A minibinder against a Vibrio outer membrane beta-barrel protein

Target, an outer membrane protein beta-barrel domain-containing protein from Vibrio: MKKLGITGITLAALCAAMPTIAATNGQHQFSVDAGYSTLDNGHSSDQVFTTTVGYSYYFSTFLGADLGYTGTLSSKAKLNDGNGNDIETQYDSFYGGLRVEAPIMQFATVYARGGVSYTQLEETNVSSSPSTTSTHSGVNPYLSAGARVQSAFNPNLEFNAEVTYQDLDKGYSSTAFSLGARFRM

Starting binder, 67 residues: PSVEERLAKLTKEPEERVGKLMEELEEKLAADDDDDETVGEIMIIIMKIFAEMFIFNIEYFLIAQQN

Predicted complex (target, then binder):
Amino acid sequence: MKKLGITGITLAALCAAMPTIAATNGQHQFSVDAGYSTLDNGHSSDQVFTTTVGYSYYFSTFLGADLGYTGTLSSKAKLNDGNGNDIETQYDSFYGGLRVEAPIMQFATVYARGGVSYTQLEETNVSSSPSTTSTHSGVNPYLSAGARVQSAFNPNLEFNAEVTYQDLDKGYSSTAFSLGARFRM
Amino acid sequence: PSVEERLAKLTKEPEERVGKLMEELEEKLAADDDDDETVGEIMIIIMKIFAEMFIFNIEYFLIAQQN
Repeated sequence: MKKLGITGITLAALCAAMPTIAATNGQHQFSVDAGYSTLDNGHSSDQVFTTTVGYSYYFSTFLGADLGYTGTLSSKAKLNDGNGNDIETQYDSFYGGLRVEAPIMQFATVYARGGVSYTQLEETNVSSSPSTTSTHSGVNPYLSAGARVQSAFNPNLEFNAEVTYQDLDKGYSSTAFSLGARFRM
Repeated sequence: PSVEERLAKLTKEPEERVGKLMEELEEKLAADDDDDETVGEIMIIIMKIFAEMFIFNIEYFLIAQQN
């Protein structure tokens, strides 16, 4: 799982960044993003890496819908529970929402997107012997803003930079900066 | 200098940096090591590649639009 997931996302990111396809103005887009999240549990904060794979469908040139998955995979945040226990935290989220876009230049577009995510969050208390793991889940909102730029080399390829704010279950929150590639079909 | 010459000059260093990052990525993937530190290093390399591409394309089109 961990090895296959990391390898698969790495290969997808590379393939999405450098595809060889015919140029189209498609309504369907696939994306792969790598992110760096500050995860805060109300007592402490730490950084964790995230991987996102997504799909967007555009209703018009400025409005679309997003579906996707974000996960920490093997990356873990090292936090404290406020009682002196060391907690390792990771999460997976499936999200759905809407996006709005506005061109600012011929090669660059700014956008905002938001919706809800279903998050499964795992906490492992590594101060206990043996260590114990608890899992929490919930539905929480997210909001992102970013920019995307056209590739000089492939008309169906774009690169993006994005900031995402997300409330998570059990008092956690995430502020993430991500970079990625988008593949248009 | 022509726009073409300026774009070629702009492209050289980022192309070399991305090439090195791709080699590092291939080496770490081939190592068959999936501990937390190795995953973090892989993610950093991927983010650096995406950052290079994002920044380069902005600079590329800004120069290409000059008179």

The site is a mostly hydrophobic stretch of the target's strands, including Ala34, Phe49, Val149, Phe159 and Leu179, bordered by loop residues Phe107 and Ser151 to Phe153. The binder's second helix lies across it. All structures and outcomes here are computed, and none has been tested experimentally. Mutations are always in the binder.

The first variant has asparagine in place of Leu25 and isoleucine in place of Phe61, and shows a large predicted loss. Position 25 makes no steady contact either way. The Phe61 ring lies against target Phe107, Gln150, Ser151 and Ala152, while isoleucine keeps only Phe107 and Ala152, which may account for some of the loss.

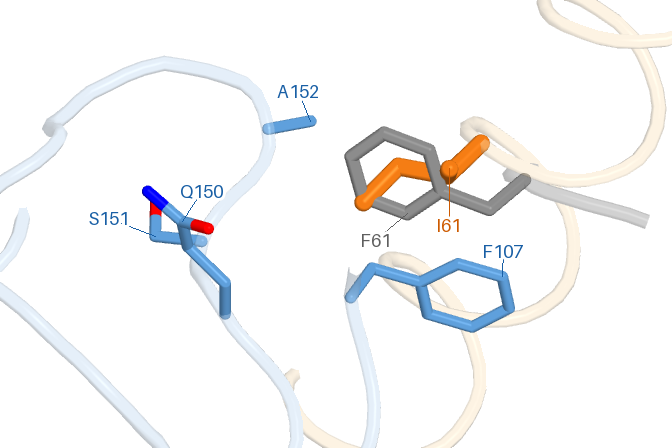
Isoleucine in place of Phe61 near target Phe107 and Gln150 to Ala152, with the old side chain gray, the new one orange and target residues blue. These views use one predicted model apiece and draw its polar contacts as dashes; the text counts only contacts that most of the models share.

With isoleucine in place of both Met43 and Phe54, and phenylalanine in place of Met53, the predicted effect is negative. Position 53 still meets target Phe159, but position 43 loses target Ala34, and position 54 loses Ala147, Val149 and Ala161. The branched side chains may cover the strands less well.

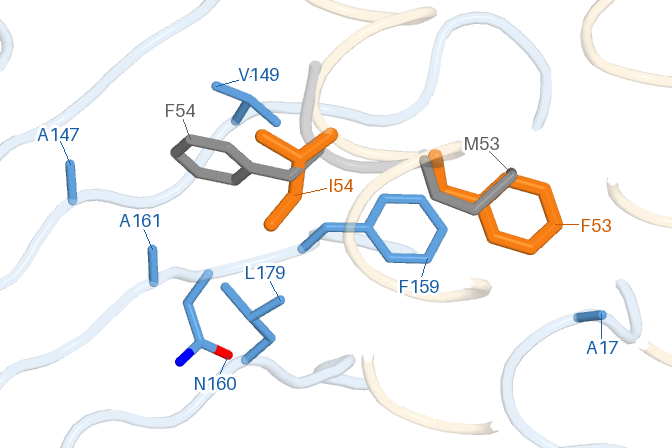
Isoleucine in place of Phe54 and phenylalanine in place of Met53, near target Ala147, Val149, Phe159 and Ala161.

Threonine in place of Gly40 and valine in place of Ile42 leave the prediction about level. Threonine settles against target Phe49, which glycine only grazes, while the shorter valine gives up target Ile6.

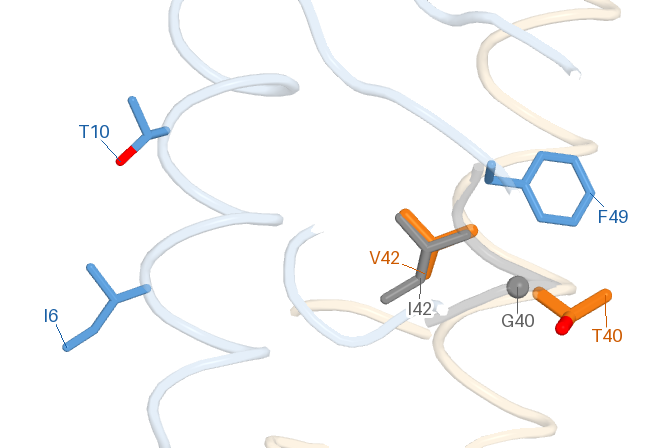
Threonine in place of Gly40 and valine in place of Ile42, with target Ile6, Thr10 and Phe49.

Tyrosine in place of both Asp34 and Val39 brings a predicted gain. Loop position 34 goes from faint contacts to no steady ones. Valine at 39 hardly reaches the target, whereas tyrosine rests on its Ser74 and Ser75 and hydrogen bonds to Thr51. A long ring with a hydroxyl plausibly suits this polar patch, though neither mutation is tested alone. Both carry forward in the best design so far.

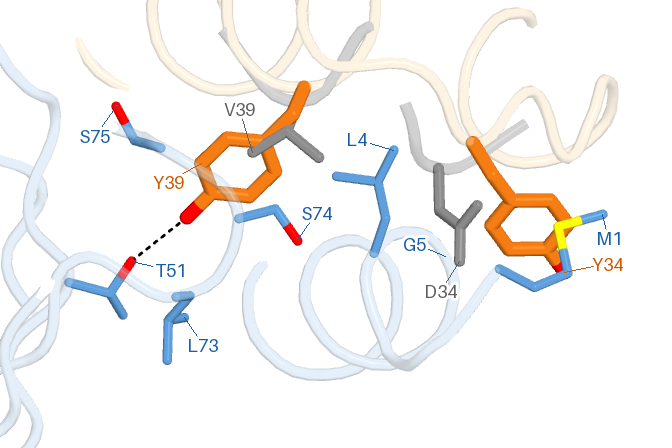
Tyrosine in place of Val39 and Asp34, near target Thr51, Ser74 and Ser75.

A variant with leucine in place of Tyr39, serine in place of Asn57 and isoleucine in place of Leu62 is a poorer predicted binder. Leucine forfeits the hydrogen bond and close packing of Tyr39. Serine keeps a hydrogen bond to the target's Ala152 backbone but loses Gln150, and position 62 loses target Met105.

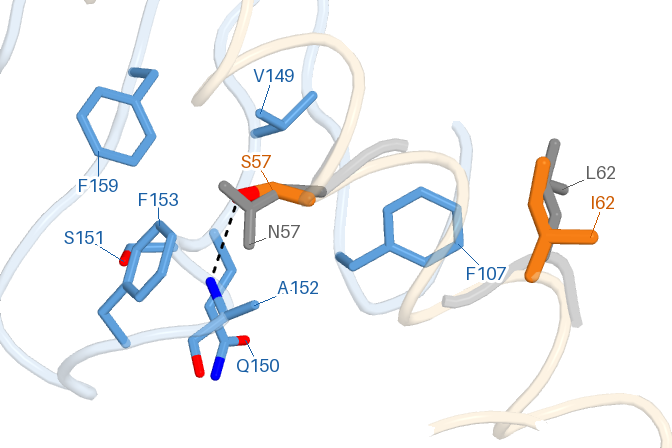
Serine in place of Asn57 and isoleucine in place of Leu62, beside target Phe107 and Val149 to Phe153.

Tryptophan in place of Met43, with methionine in place of Ala51, gives a predicted loss. Tryptophan adds target Leu11, Thr50 and Thr51, including a hydrogen bond to the Thr50 backbone, and methionine reaches target Leu179. However, binder Met47 loses target Phe49, so the added bulk may disturb neighboring packing.

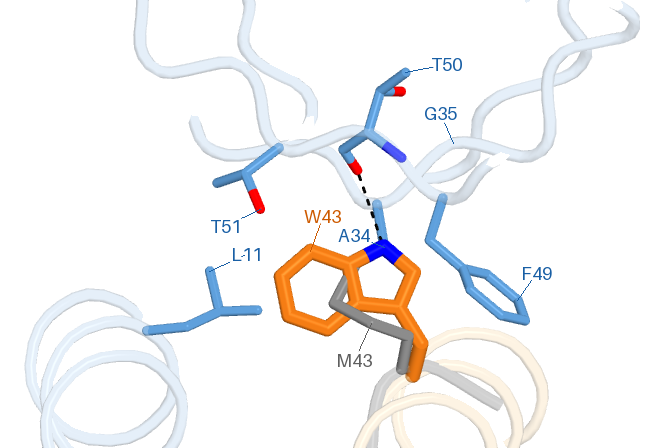
Tryptophan in place of Met43, among target Leu11, Ala34 and Phe49 to Thr51.

Serine in place of Gly40 and tyrosine in place of Phe50 make little predicted difference. Serine touches target Phe49. Tyrosine keeps the ring's contacts with target Ala34, Leu179 and Gly180, adds Leu11 and Asp33, and hydrogen bonds to the Val32 backbone, without evident benefit.

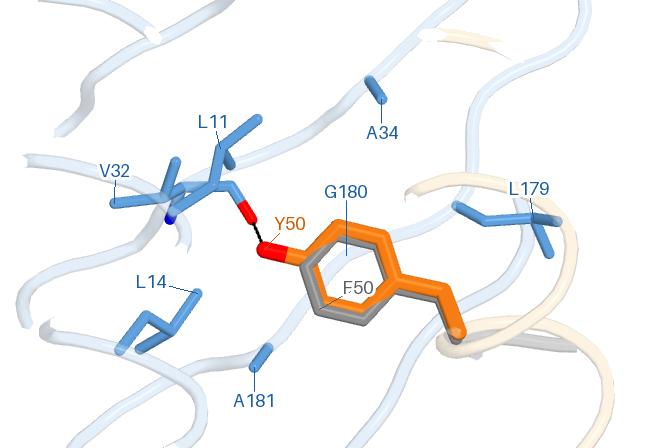
Tyrosine in place of Phe50, near target Val32, Ala34 and Leu179 to Ala181.

For histidine in place of Tyr34, asparagine in place of Asp35 and tryptophan in place of Phe61, the predicted effect is neutral. The two loop positions have little contact. Tryptophan loses target Ser151 but keeps Phe107, Gln150 and Ala152 and hydrogen bonds to the Gln150 backbone, so a larger ring appears to fit.

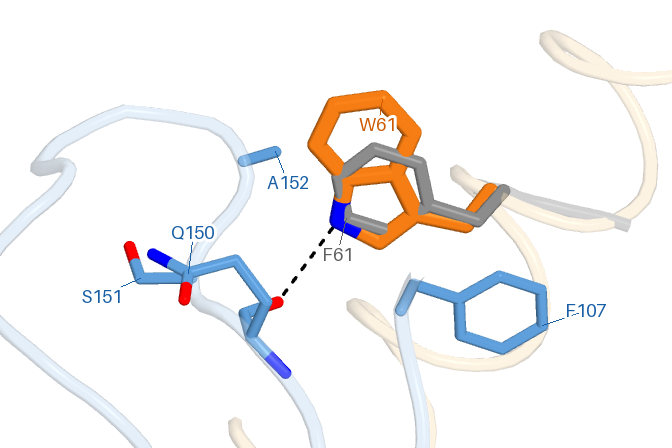
Tryptophan in place of Phe61, with target Phe107 and Gln150 to Ala152.

Glutamine in place of Asp36, tryptophan in place of Phe50 and valine in place of Ile58 produce no clear predicted change. Glutamine gains a hydrogen bond to the target's Lys76 backbone, tryptophan spreads onto target Val32, Asp33, Phe159 and Ala181, and valine retains target Val149.

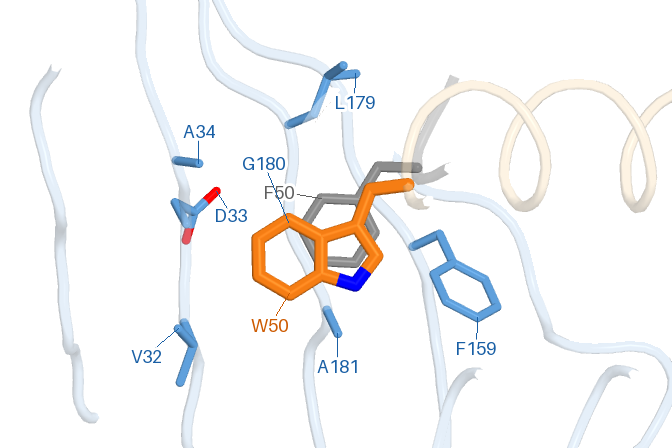
Tryptophan in place of Phe50, over target Val32 to Ala34, Phe159 and Leu179 to Ala181.

Serine in place of Tyr34 and isoleucine in place of Phe61 make a much poorer predicted binder. Serine picks up target Leu4, while isoleucine again loses target Gln150 and Ser151. Two large losses now share this isoleucine, suggesting that it cannot stand in for the broad ring.

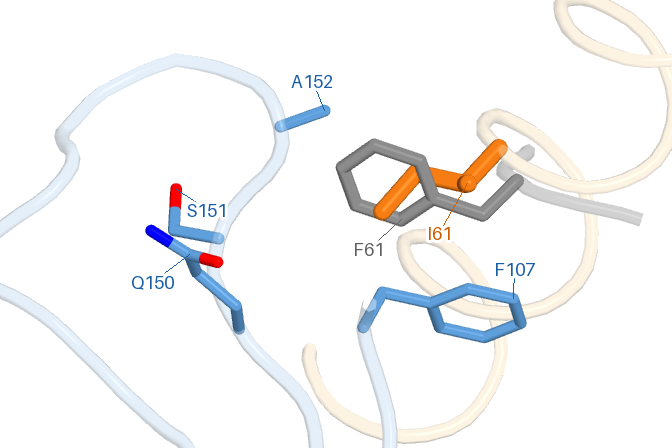
Isoleucine in place of Phe61, beside target Phe107 and Gln150 to Ala152.

Histidine in place of Pro14, threonine in place of Ile45 and phenylalanine in place of Met53 yield a better predicted binder. Positions 14 and 45 have no steady target contact before or after, and position 53 stays on target Phe159. Ring-to-ring packing could help, but the contacts do not explain the gain, and Phe53 also appears in an earlier predicted loss. All three mutations join the best design so far.

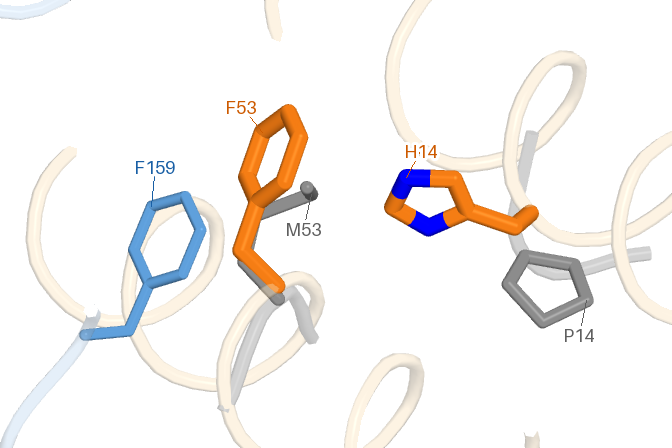
Phenylalanine in place of Met53 and histidine in place of Pro14, with target Phe159.

With tyrosine in place of both Phe50 and Phe54, the prediction is essentially unchanged. The rings keep most of their packing and add hydrogen bonds to the target backbone at Val32 and Ala147, respectively. Such bonds may only repay the cost of taking hydroxyls out of water.

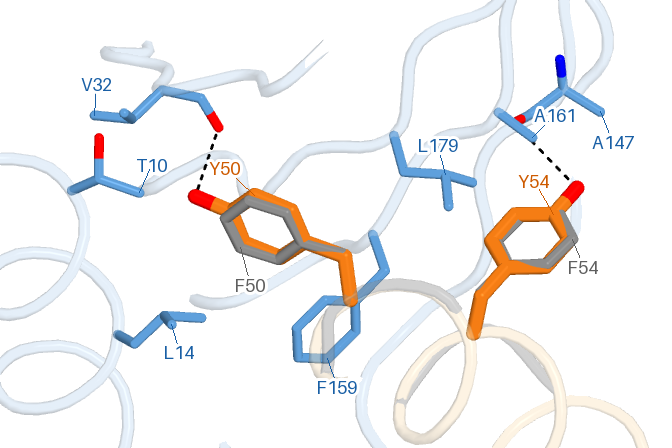
Tyrosine in place of Phe50 and Phe54, near target Val32, Ala147, Phe159 and Leu179.

The predicted effect of methionine in place of Leu25, together with tyrosine in place of Phe50, is strongly negative. Leu25, in the first helix, now rests on target Thr10, and methionine meets Ile9 instead. Tyr50 sits much as it does in two neutral variants, so suspicion falls on position 25, although this small contact change hardly explains so large a loss.

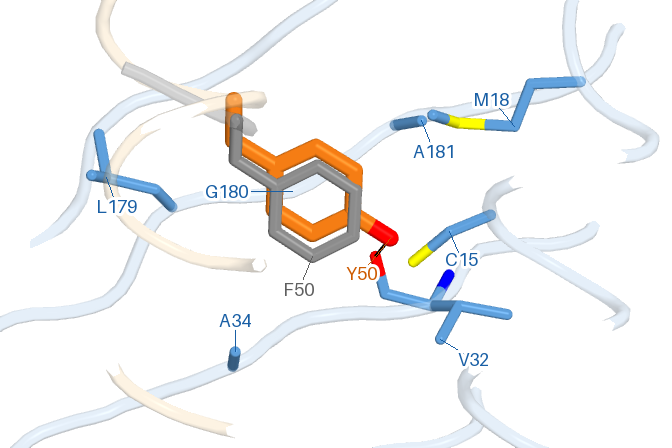
Tyrosine in place of Phe50, with target Val32, Ala34 and Leu179 to Ala181.

Threonine in place of Phe50, valine in place of Phe61 and tryptophan in place of Gln65 cause a large predicted loss. The binder cannot be placed reliably, so its new contacts are unknown. Gln65 only brushes target Phe107, and removing two well-packed rings seems the likelier cause.

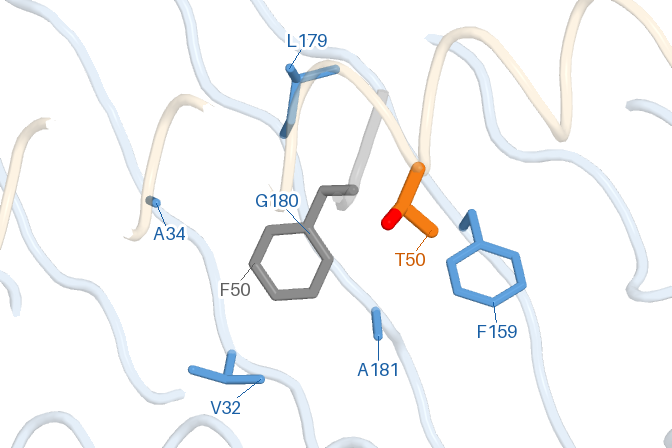
Threonine in place of Phe50, overlaid on the earlier design's pose near target Ala34 and Leu179 to Ala181.

Serine in place of Asp32 and valine in place of Ile58 have a neutral predicted effect. Position 32 remains without steady contact, and the smaller valine again reaches target Val149.

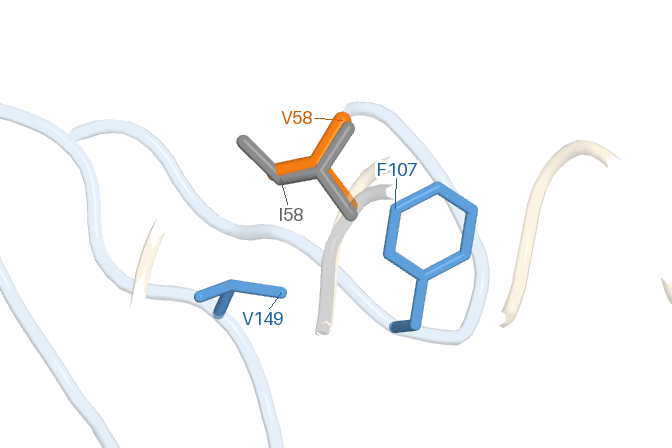
Valine in place of Ile58, with target Phe107 and Val149.

Valine in place of Met47, tryptophan in place of Phe56 and glutamine in place of Asn57 lead to a large predicted loss. Met47 spans target Ala34, Gly35, Tyr36, Phe49 and Leu179, but valine reaches only Ala34, possibly leaving a gap. Tryptophan keeps target Phe153, and glutamine trades target Gln150 for Phe159 while preserving the Ala152 hydrogen bond.

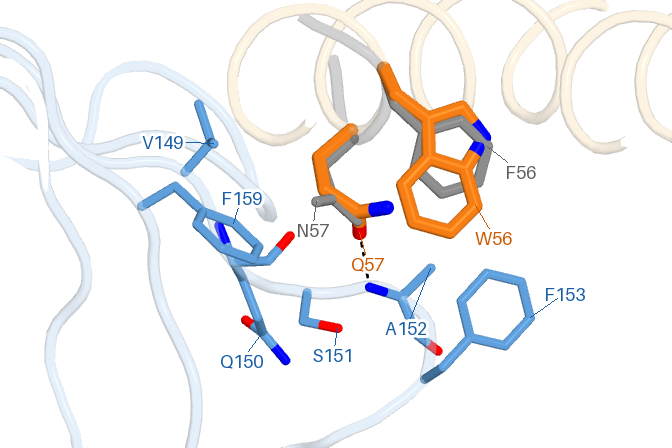
Glutamine in place of Asn57 and tryptophan in place of Phe56, near target Val149 to Phe153 and Phe159.

With valine in place of Tyr39 and tyrosine in place of Phe61, the variant is a far poorer predicted binder. No dependable pose emerges. Removing the Tyr39 ring from target Ile6, Ser74 and Ser75 may contribute, but the starting design binds in the model with valine there, so the hydroxyl at 61 is also suspect.

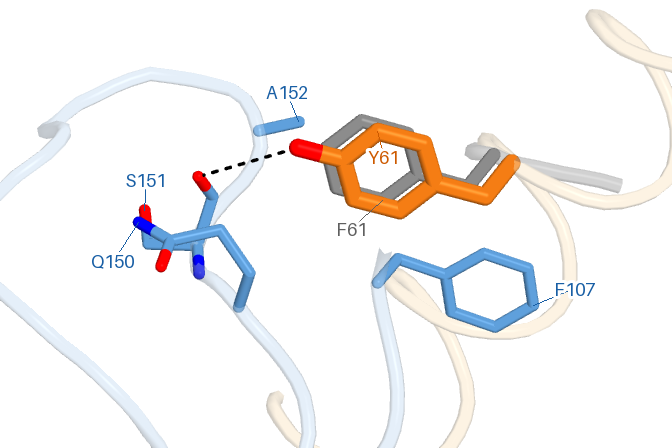
Tyrosine in place of Phe61, with target Phe107 and Gln150 to Ala152.

The best design overall carries His14, Tyr34, Tyr39, Thr45 and Phe53. It is a far better predicted binder than the start, with a confidently modelled interface.

Its sequence: PSVEERLAKLTKEHEERVGKLMEELEEKLAADDYDDETYGEIMITIMKIFAEFFIFNIEYFLIAQQN

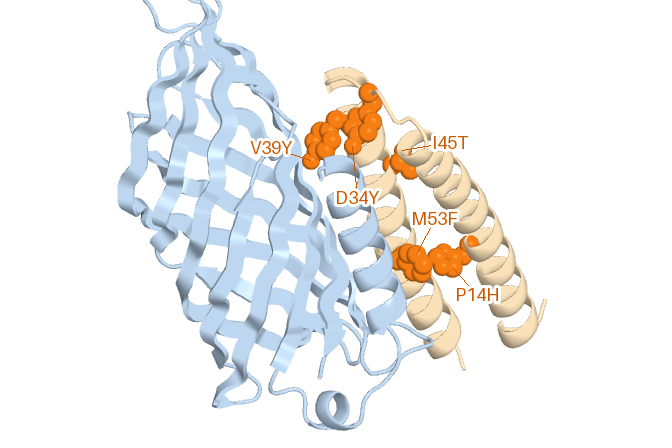
The whole final complex, with the target pale blue, the binder pale orange and side chains that differ from the start as orange spheres.

Although every variant combines mutations, the predictions favor a broad hydrophobic face on the binder's second helix. They favor flexible methionines at 43 and 47 over target Ala34 and Phe49, and aromatic rings at 50 over target Leu179, at 54 over target Val149 and Phe159, and at 61 between target Phe107 and Ala152. The best design also has Phe53 on target Phe159, Tyr39 on target Ser74 and Ser75, and Asn57 bonded to the target's Ala152 backbone. Isoleucine or valine serves at 58, while Leu25 in the first helix seems worth keeping.

The predictions argue against short or branched replacements at 39, 47, 50, 54 and 61, and more tentatively against tryptophan at 43 and tyrosine at 61. Extra bulk or hydrogen bonds at positions already well packed bring no clear predicted gain.